Fitting a nanobody to a yeast BolA protein

An asparagine at the end of a helix marked the chosen site on the target, a BolA protein from the Saccharomycetaceae. The starting nanobody gathered its CDR2 loop around this residue, hydrogen bonding to both side chain and backbone.

Target sequence: MRQPLIRNIIRMMSDSVPANKSIEGPIAKAISSKINGNFNELTKFEIYNDSYKHAGHHGMSESDNVTESHFRIELVTDEFKGIPLPKRHRIIFDLLSNEMDKIHALQIKARSQDEEARILAKSK

Starting nanobody: EVQLVESGGGLVQAGESLRLSCAASGSISNILSMGWYRQPPGKQREGVAAIDRAGFTFYAESVKGRFAISKANAKNTVYLQMNSLRPEDTAVYYCKVDLIRSDYWGQGTQVTVSS

Folding the sequences together gives this model.
């Protein structure tokens, strides 16, 4: 007979992400859906909920968004080749305009594939 | 290059409806979004509605609930259904197509709403 307690402990550890770090909330899901649906040749997409870093003393009401307030995203697509960084940010902010109304901050890393390759080569 | 063909403007009475259409042709791979702007008499051009690649829609607050944007992907055509028209909706309506590198504007179509 297997050890169900050990399996349950492992499942609990993998399932117990605090809400202010979770990417399973409605805003994180909306961001992910819009990015994945609007870019061709998307070779990388990562999303991070950084709301836990900003919890507490910022003077917002209890009804304000405290669990999905701060995000970082990183995306790589060849559609960005030759496009200046400010325009990449504008494209992404326009796509996410409804979500931007609901959050405090979004940090964006938006690269072409050759830019991503240069960064990876430097870290060797 | 991209060509935009707009149609559907005209003169109508307040409370009536119009449907605008805009068909894109030419080098139209990688369209990011399509939409409509308008320029009322003596005012700056303002956004009205847009639809992105994934089908998410965006509306100016003044038209929410009255206007509906849609697209026919196979035809690269965007439509603006304008219901419950008001004299304040009188403007030249411009189709806009955004590609990642560039954007394109239609010639504009006049919509006039009389009281």
């Amino acid at each position: 007979m297997r050890q169900p307690l050990i399996r349950n402990i492992i499942r609990m550890m993998s399932d117990s992400v605090p809400a202010n770090k979770s990417i399973e909330g409605p805003i994180a899901k909306a961001i992910s859906s819009k990015i994945n649906g609007n870019f061709n040749e998307l070779t990388k997409f990562e999303i991070y909920n950084d709301s836990y870093k900003h919890a507490g003393h910022h003077g917002m009401s209890e009804s304000d968004n405290v669990t999905e307030s701060h995000f970082r995203i990183e995306l790589v697509t060849d559609e960005f080749k030759g496009i200046p960084l400010p325009k990449r940010h504008r494209i992404i902010f326009d796509l996410l305009s409804n979500e931007m109304d609901k959050i405090h901050a979004l940090q964006i890393k938006a690269r072409s594939q050759d830019e991503e390759a240069r960064i990876l080569a430097k870290s060797k | 290059e991209v060509q935009l063909v707009e149609s559907g403007g005209g003169l109508v009475q307040a409370g009536e409806s119009l449907r605008l259409s805009c068909a894109a042709s030419g080098s139209i791979s990688n369209i990011l979004s399509m939409g409509w702007y308008r320029q009322p008499p003596g005012k700056q051009r303002e956004g009205v509605a847009a639809i992105d690649r994934a089908g998410f829609t965006f509306y100016a607050e003044s038209v929410k609930g009255r206007f509906a944007i849609s697209k026919a992907n196979a035809k690269n055509t965007v439509y603006l259904q304008m219901n419950s028209l008001r004299p304040e909706d009188t403007a030249v309506y411009y189709c806009k197509v955004d590609l990642i590198r560039s954007d394109y504007w239609g010639q504009g179509t006049q919509v006039t709403v009389s009281s």

Nothing was measured in a laboratory; structures and outcomes alike were computed. Each variant was made from the best design so far, called the template. Numbering runs sequentially along each chain and follows no antibody scheme.

The first variant combined L32M in CDR1 with F56M in CDR2. The binder's Leu32 had rested on target Ile91, and its Phe56 on target Lys34. Predicted binding was far weaker than the template's, and no reliable pose emerged. Flexible methionines may have supported these helix contacts poorly, though neither swap was tested alone.

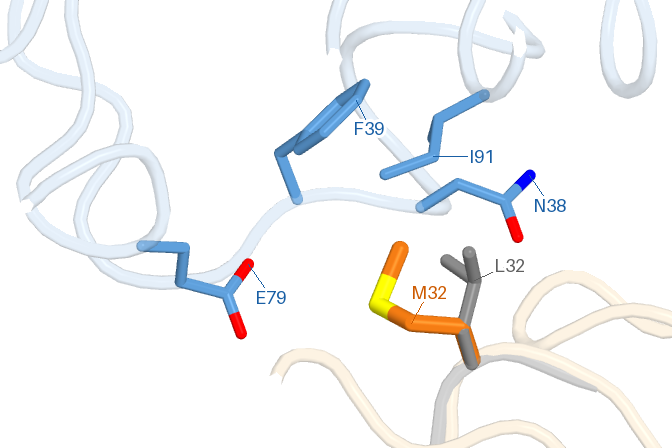
L32M laid onto the template's pose, with the old side chain gray, the new one orange, and target Asn38, Phe39, Glu79 and Ile91 blue. Dashes in these pictures mark polar contacts in a single prediction; some don't hold up in repeat predictions, and the text doesn't count them.

Next came F58E and I100V. Phe58 in CDR2 had grazed target Lys34, Asp94, Leu95 and Ser97, while Ile100 in CDR3 lay against target Glu79 and Ile83. In the modelled complex, this variant bound less favorably. Glu58 hydrogen bonded to target Ser97 and touched Asn98, but Val100 reached only Ile83. Shorter reach, or an acid placed near the target's Asp94, could explain the loss.

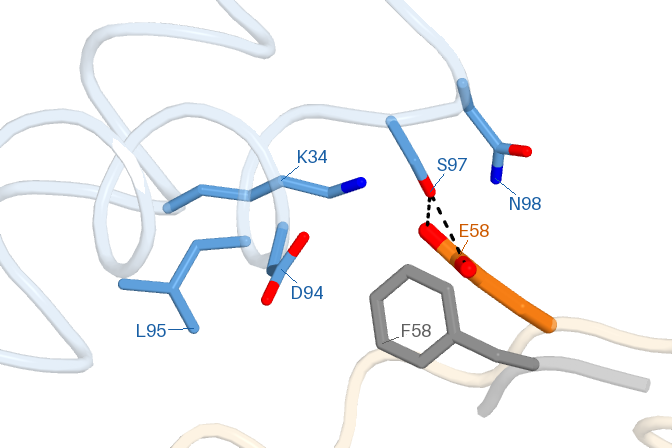
F58E beside target Lys34, Asp94, Ser97 and Asn98.

I100G and R101Q changed the neighboring CDR3 residues that both leaned on target Ile83. Computed engagement fell sharply, leaving no dependable pose. Glycine removed a hydrophobic side chain and glutamine a positive charge, and either might have unseated the loop.

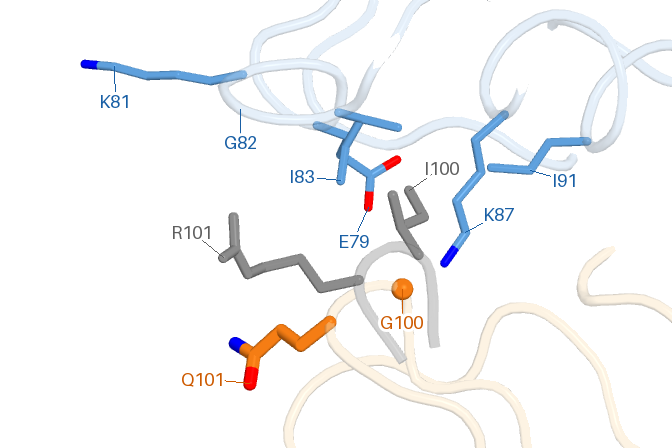
I100G and R101Q on the template's pose, near target Glu79, Ile83 and Lys87.

F58K replaced the lightly engaged Phe58, while L99T replaced a CDR3 leucine with no steady target contact. This variant was expected to bind more strongly and became the template. Lys58 hydrogen bonded to target Ser97 and the backbone of Asp94, and Thr99 brushed target Lys87, although the binder's Ala54 lost its backbone bond to target Asn38. Lysine can donate hydrogen bonds that phenylalanine cannot, a plausible advantage, but threonine may also have helped.

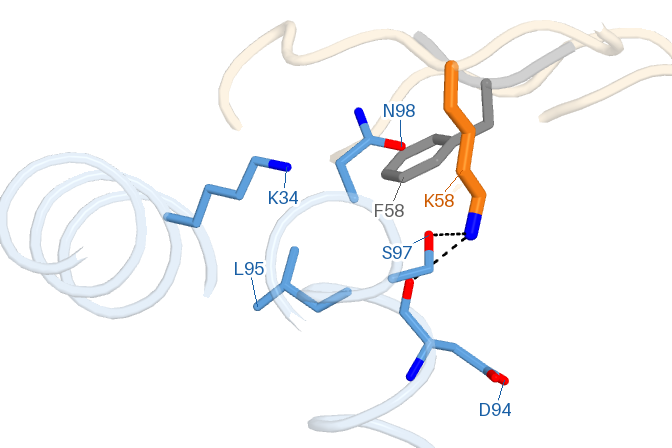
F58K beside target Asp94, Leu95, Ser97 and Asn98.

S33I in CDR1 and D98E in CDR3 altered two binder residues that had no lasting hold on the target. The modelled complex was more favorable, and both swaps were carried forward. Ile33 packed on target Asp94 and Leu95, and Glu98 also met Asp94 despite their like charges. Lys58 traded its backbone bond for packing on target Ser97 and Asn98, and Ile100 reached target Phe80. Broader packing probably outweighed any repulsion.

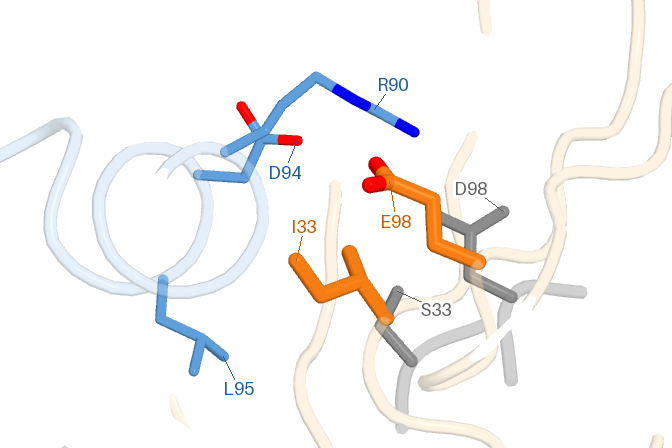
S33I and D98E beside target Arg90, Asp94 and Leu95.

D52S and R53K changed the CDR2 pair that hydrogen bonded to target Asn38. Asp52 had also packed on Asn38 and Leu95, and Arg53 had formed a salt bridge with target Glu79. The predicted effect was reduced engagement. The pair kept its bonds to Asn38, and Lys53 added one to target Asn40, but the packing at position 52, the salt bridge and the bond from Lys58 to target Ser97 disappeared. New hydrogen bonds from the binder's Asn30 and Ala54 apparently could not compensate.

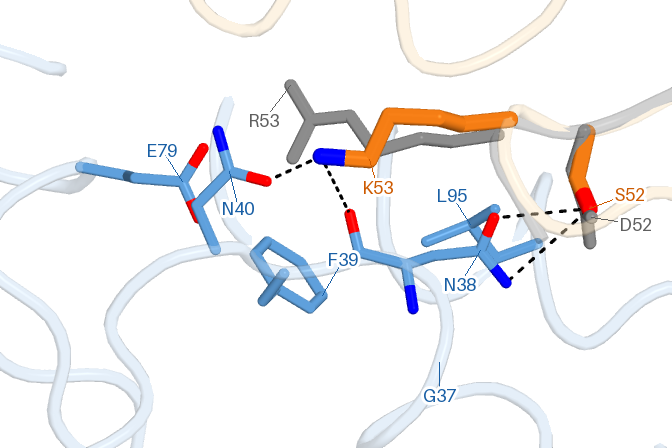
D52S and R53K beside target Asn38, Asn40, Glu79 and Leu95.

I100R and R101F returned to CDR3, where Ile100 touched target Glu79, Phe80 and Ile83, and Arg101 shared Ile83. Much weaker binding was predicted, with no convincing pose. Moving the charge into a largely hydrophobic contact, while removing it next door, may have mismatched both positions.

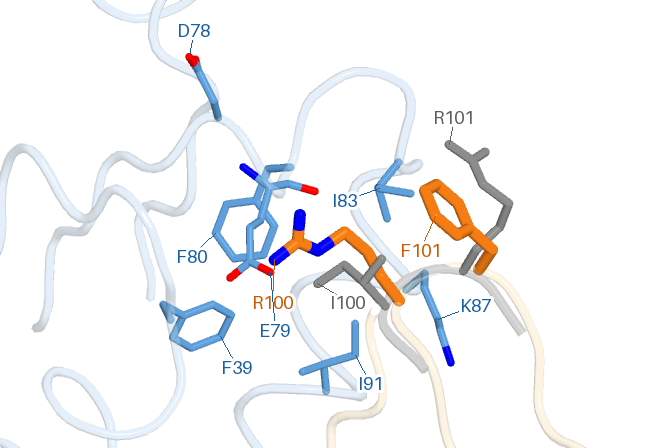
I100R and R101F on the template's pose, near target Glu79, Phe80 and Ile83.

Another CDR3 variant paired T99V with D103W. Thr99 had skimmed target Lys87 and Ile91, and Asp103 had made a salt bridge with Lys87. As modelled, it bound far less favorably and could not be placed with confidence. Bulky tryptophan could not supply that salt bridge, and valine lacked threonine's hydroxyl, so either loss may have mattered.

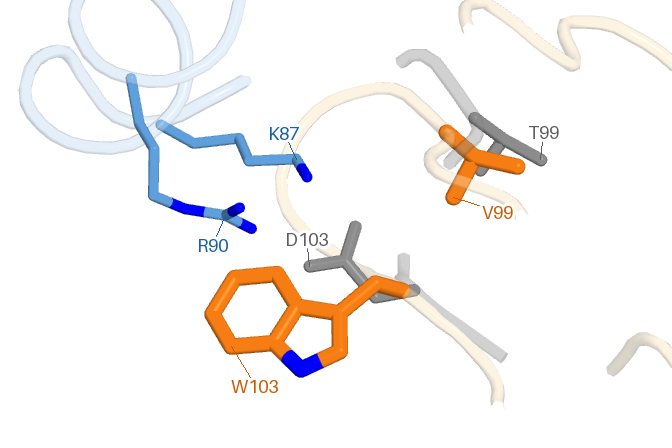
T99V and D103W on the template's pose, near target Lys87 and Arg90.

I33W enlarged the binder residue lying on target Asp94 and Leu95, while F56H changed the ring lying on the target's Ser33 and Lys34. Computed engagement declined. Trp33 retained only Leu95 and His56 only Lys34. CDR3 gained hydrogen bonds, but Asp52 left target Leu95 and Lys58 left target Ser97, suggesting that the new rings disturbed the fit of CDR2.

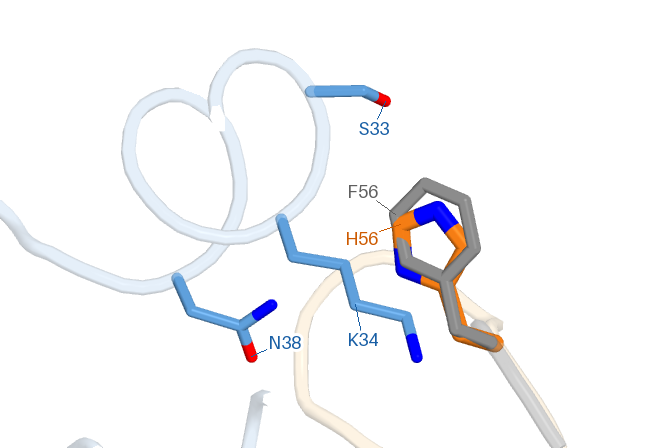
F56H beside target Ser33, Lys34 and Asn38.

I100D and R101L again replaced the binder pair covering target Ile83 and its surroundings. The variant was expected to bind far more weakly, and its pose was unresolved. Aspartate would have faced the target's acidic Glu79 and hydrophobic Phe80, probably a poor match, and the arginine was gone as well.

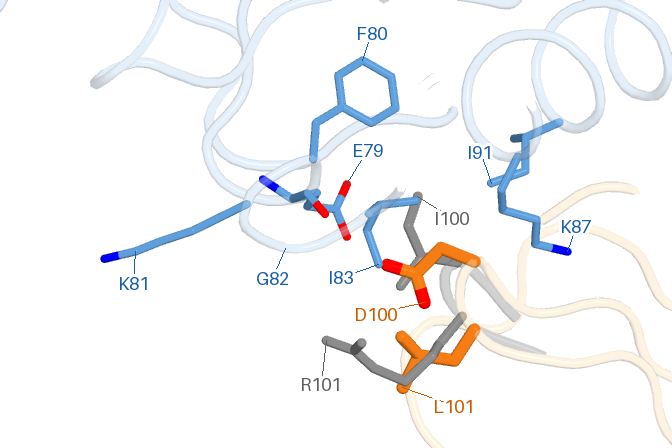
I100D and R101L on the template's pose, near target Glu79, Phe80 and Ile83.

K58Y came with S102G. In the template, Lys58 contacted target Ser97 and Asn98 and formed a salt bridge with the target's Asp101, while Ser102 in CDR3 just reached target Lys87. Modelled binding was less favorable. Tyr58 hydrogen bonded instead to target Lys34 and the backbone of Leu95, and Gly102 made no steady contact. The missing salt bridge may have counted, as may thinner packing by the binder's Ile33 and Ile100.

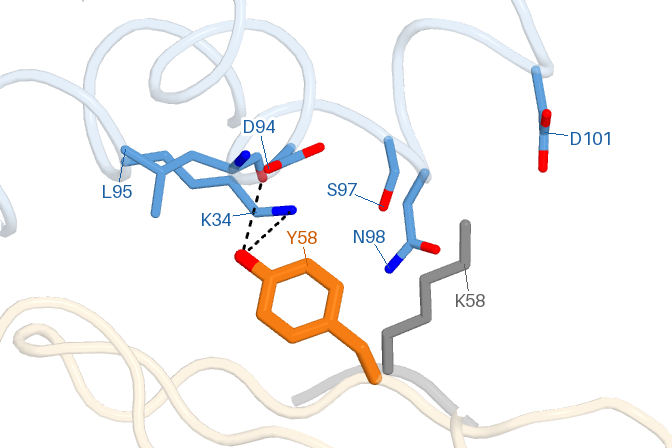
K58Y beside target Lys34, Leu95, Ser97 and Asp101.

K58E reversed the charge facing target Asp101, and R101L replaced the binder's arginine on target Ile83. Predicted engagement dropped steeply. Glu58 still met target Ser97 and Asn98, and Leu101 still touched Ile83, but the salt bridge was absent. With so much packing preserved, the loss of positive charge at one or both positions was the likelier cause.

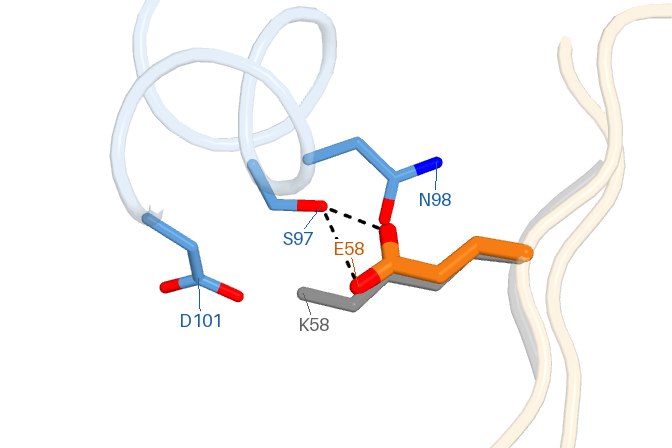
K58E beside target Ser97, Asn98 and Asp101.

T99L restored the original leucine where threonine had grazed target Lys87 and Ile91, and R101D put an acid in place of the arginine on Ile83. Far weaker binding was expected. Leu99 brushed Ile91 and the new aspartate stayed on Ile83, but the binder's Asp103 lost its salt bridge to Lys87. Touching Ile83 was evidently not enough, and the loop's charge or shape may have suffered.

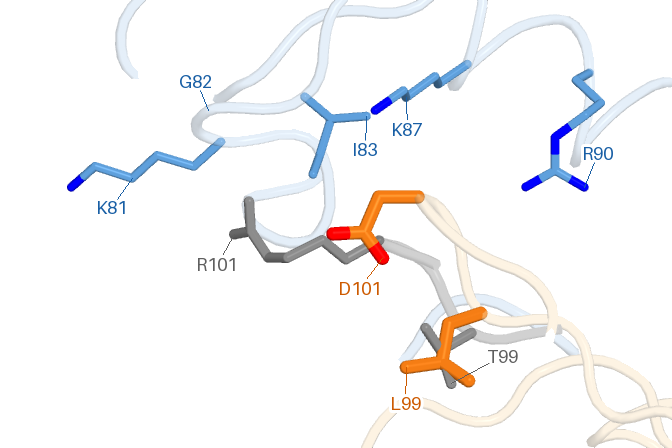
T99L and R101D beside target Lys81, Ile83, Lys87 and Arg90.

F56N and S102G removed the ring on target Ser33 and Lys34 and the small side chain near target Lys87. In the computed complex, the variant bound less favorably. Asn56 held only Lys34, Gly102 still skimmed Lys87, and Ile100 slipped off target Phe80. Like histidine, asparagine seemed to cover this helix less well than phenylalanine, though glycine may also have loosened CDR3.

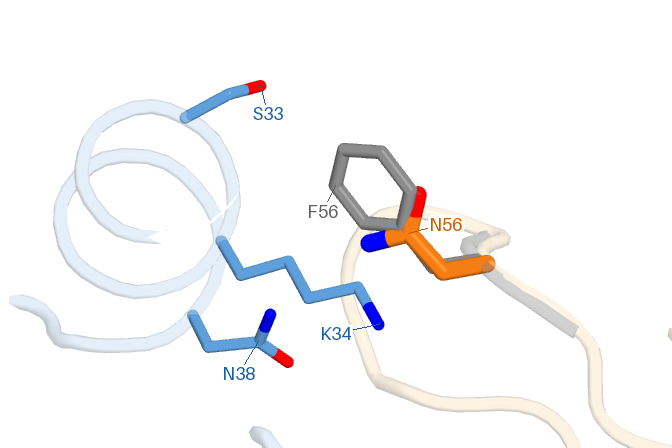
F56N beside target Ser33, Lys34 and Asn38.

I33W was then paired with R53Y, replacing the isoleucine on target Asp94 and Leu95 and the arginine spanning target Asn38 and Glu79. Predicted engagement was greatly reduced, with no trustworthy pose. The earlier Trp33 variant had kept a pose, so losing the arginine's salt bridge plausibly added to the strain of a bulky tryptophan.

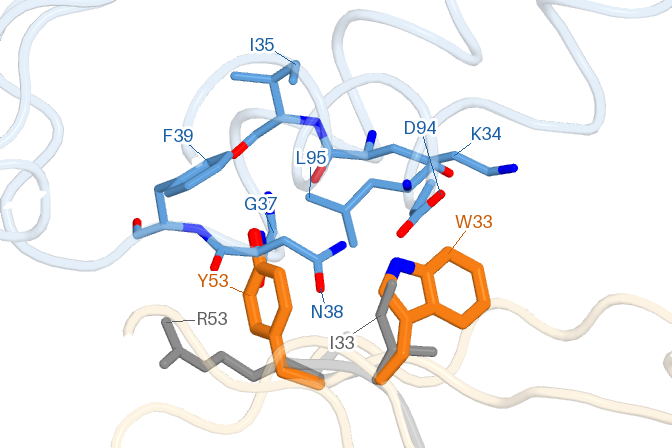
I33W and R53Y on the template's pose, near target Asn38, Asp94 and Leu95.

L32F enlarged the leucine that now touched target Asn38 and Ile91, and K58R lengthened the basic side chain beside target Ser97, Asn98 and Asp101. Stronger binding was predicted, and both swaps were kept. Phe32 added target Phe39 to its contacts, while Arg58 hydrogen bonded to Ser97 and the backbone of Asp94, without the salt bridge to Asp101. Ile100 and Arg101 gained contacts with target Lys87 as Asp103 released it. Fuller aromatic packing and arginine's several hydrogen bond donors may both have contributed.

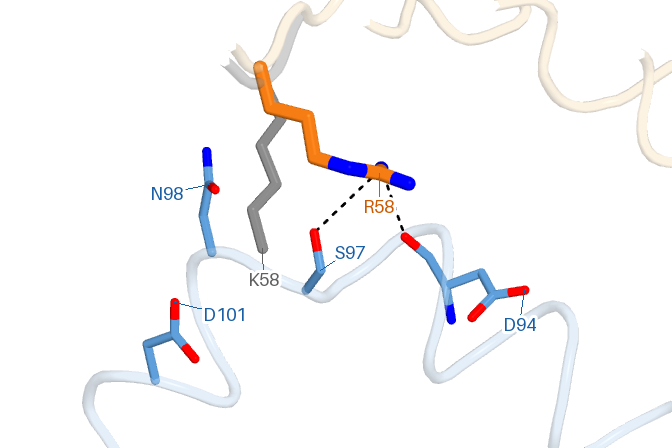
K58R beside target Asp94, Ser97, Asn98 and Asp101.

That variant was the best overall, with predicted binding far better than the start and a confidently modelled interface. It carried L32F, S33I, F58R, D98E and L99T.

Final nanobody: EVQLVESGGGLVQAGESLRLSCAASGSISNIFIMGWYRQPPGKQREGVAAIDRAGFTRYAESVKGRFAISKANAKNTVYLQMNSLRPEDTAVYYCKVETIRSDYWGQGTQVTVSS

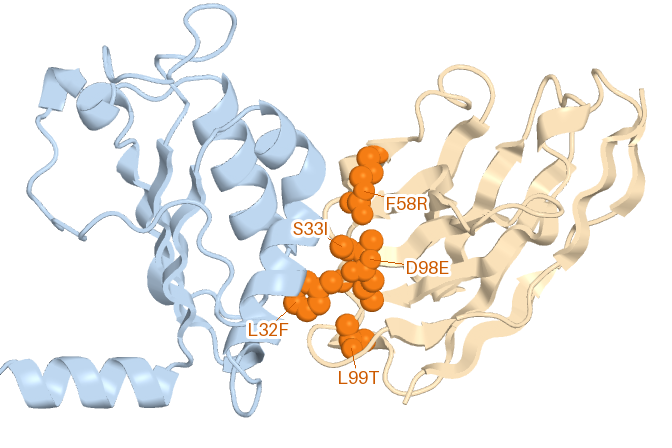
The final complex, with the target pale blue, the binder pale orange, and side chains that differ from the start as orange spheres.

The predictions favored a binder that used all three loops. In CDR1, hydrophobic Phe32 and Ile33 covered target Phe39, Ile91 and Leu95. In CDR2, Asp52 and Arg53 held target Asn38, with the arginine also bridging to Glu79; Phe56 lay across target Ser33 and Lys34; and a positive hydrogen bond donor at position 58 suited target Asp94 and Ser97. In CDR3, Ile100 and Arg101 covered target Ile83, while Asp103 and the loop's backbone engaged target Arg90.

The predictions disfavored an acid at binder position 58, tryptophan at 33 or 103, and smaller or more polar replacements for Phe56. Every variant that gave up Arg53, Ile100 or Arg101 also fared worse, and always by a large margin when Arg101 was among the changes. Because the swaps came in pairs, these preferences for single positions remained inferences.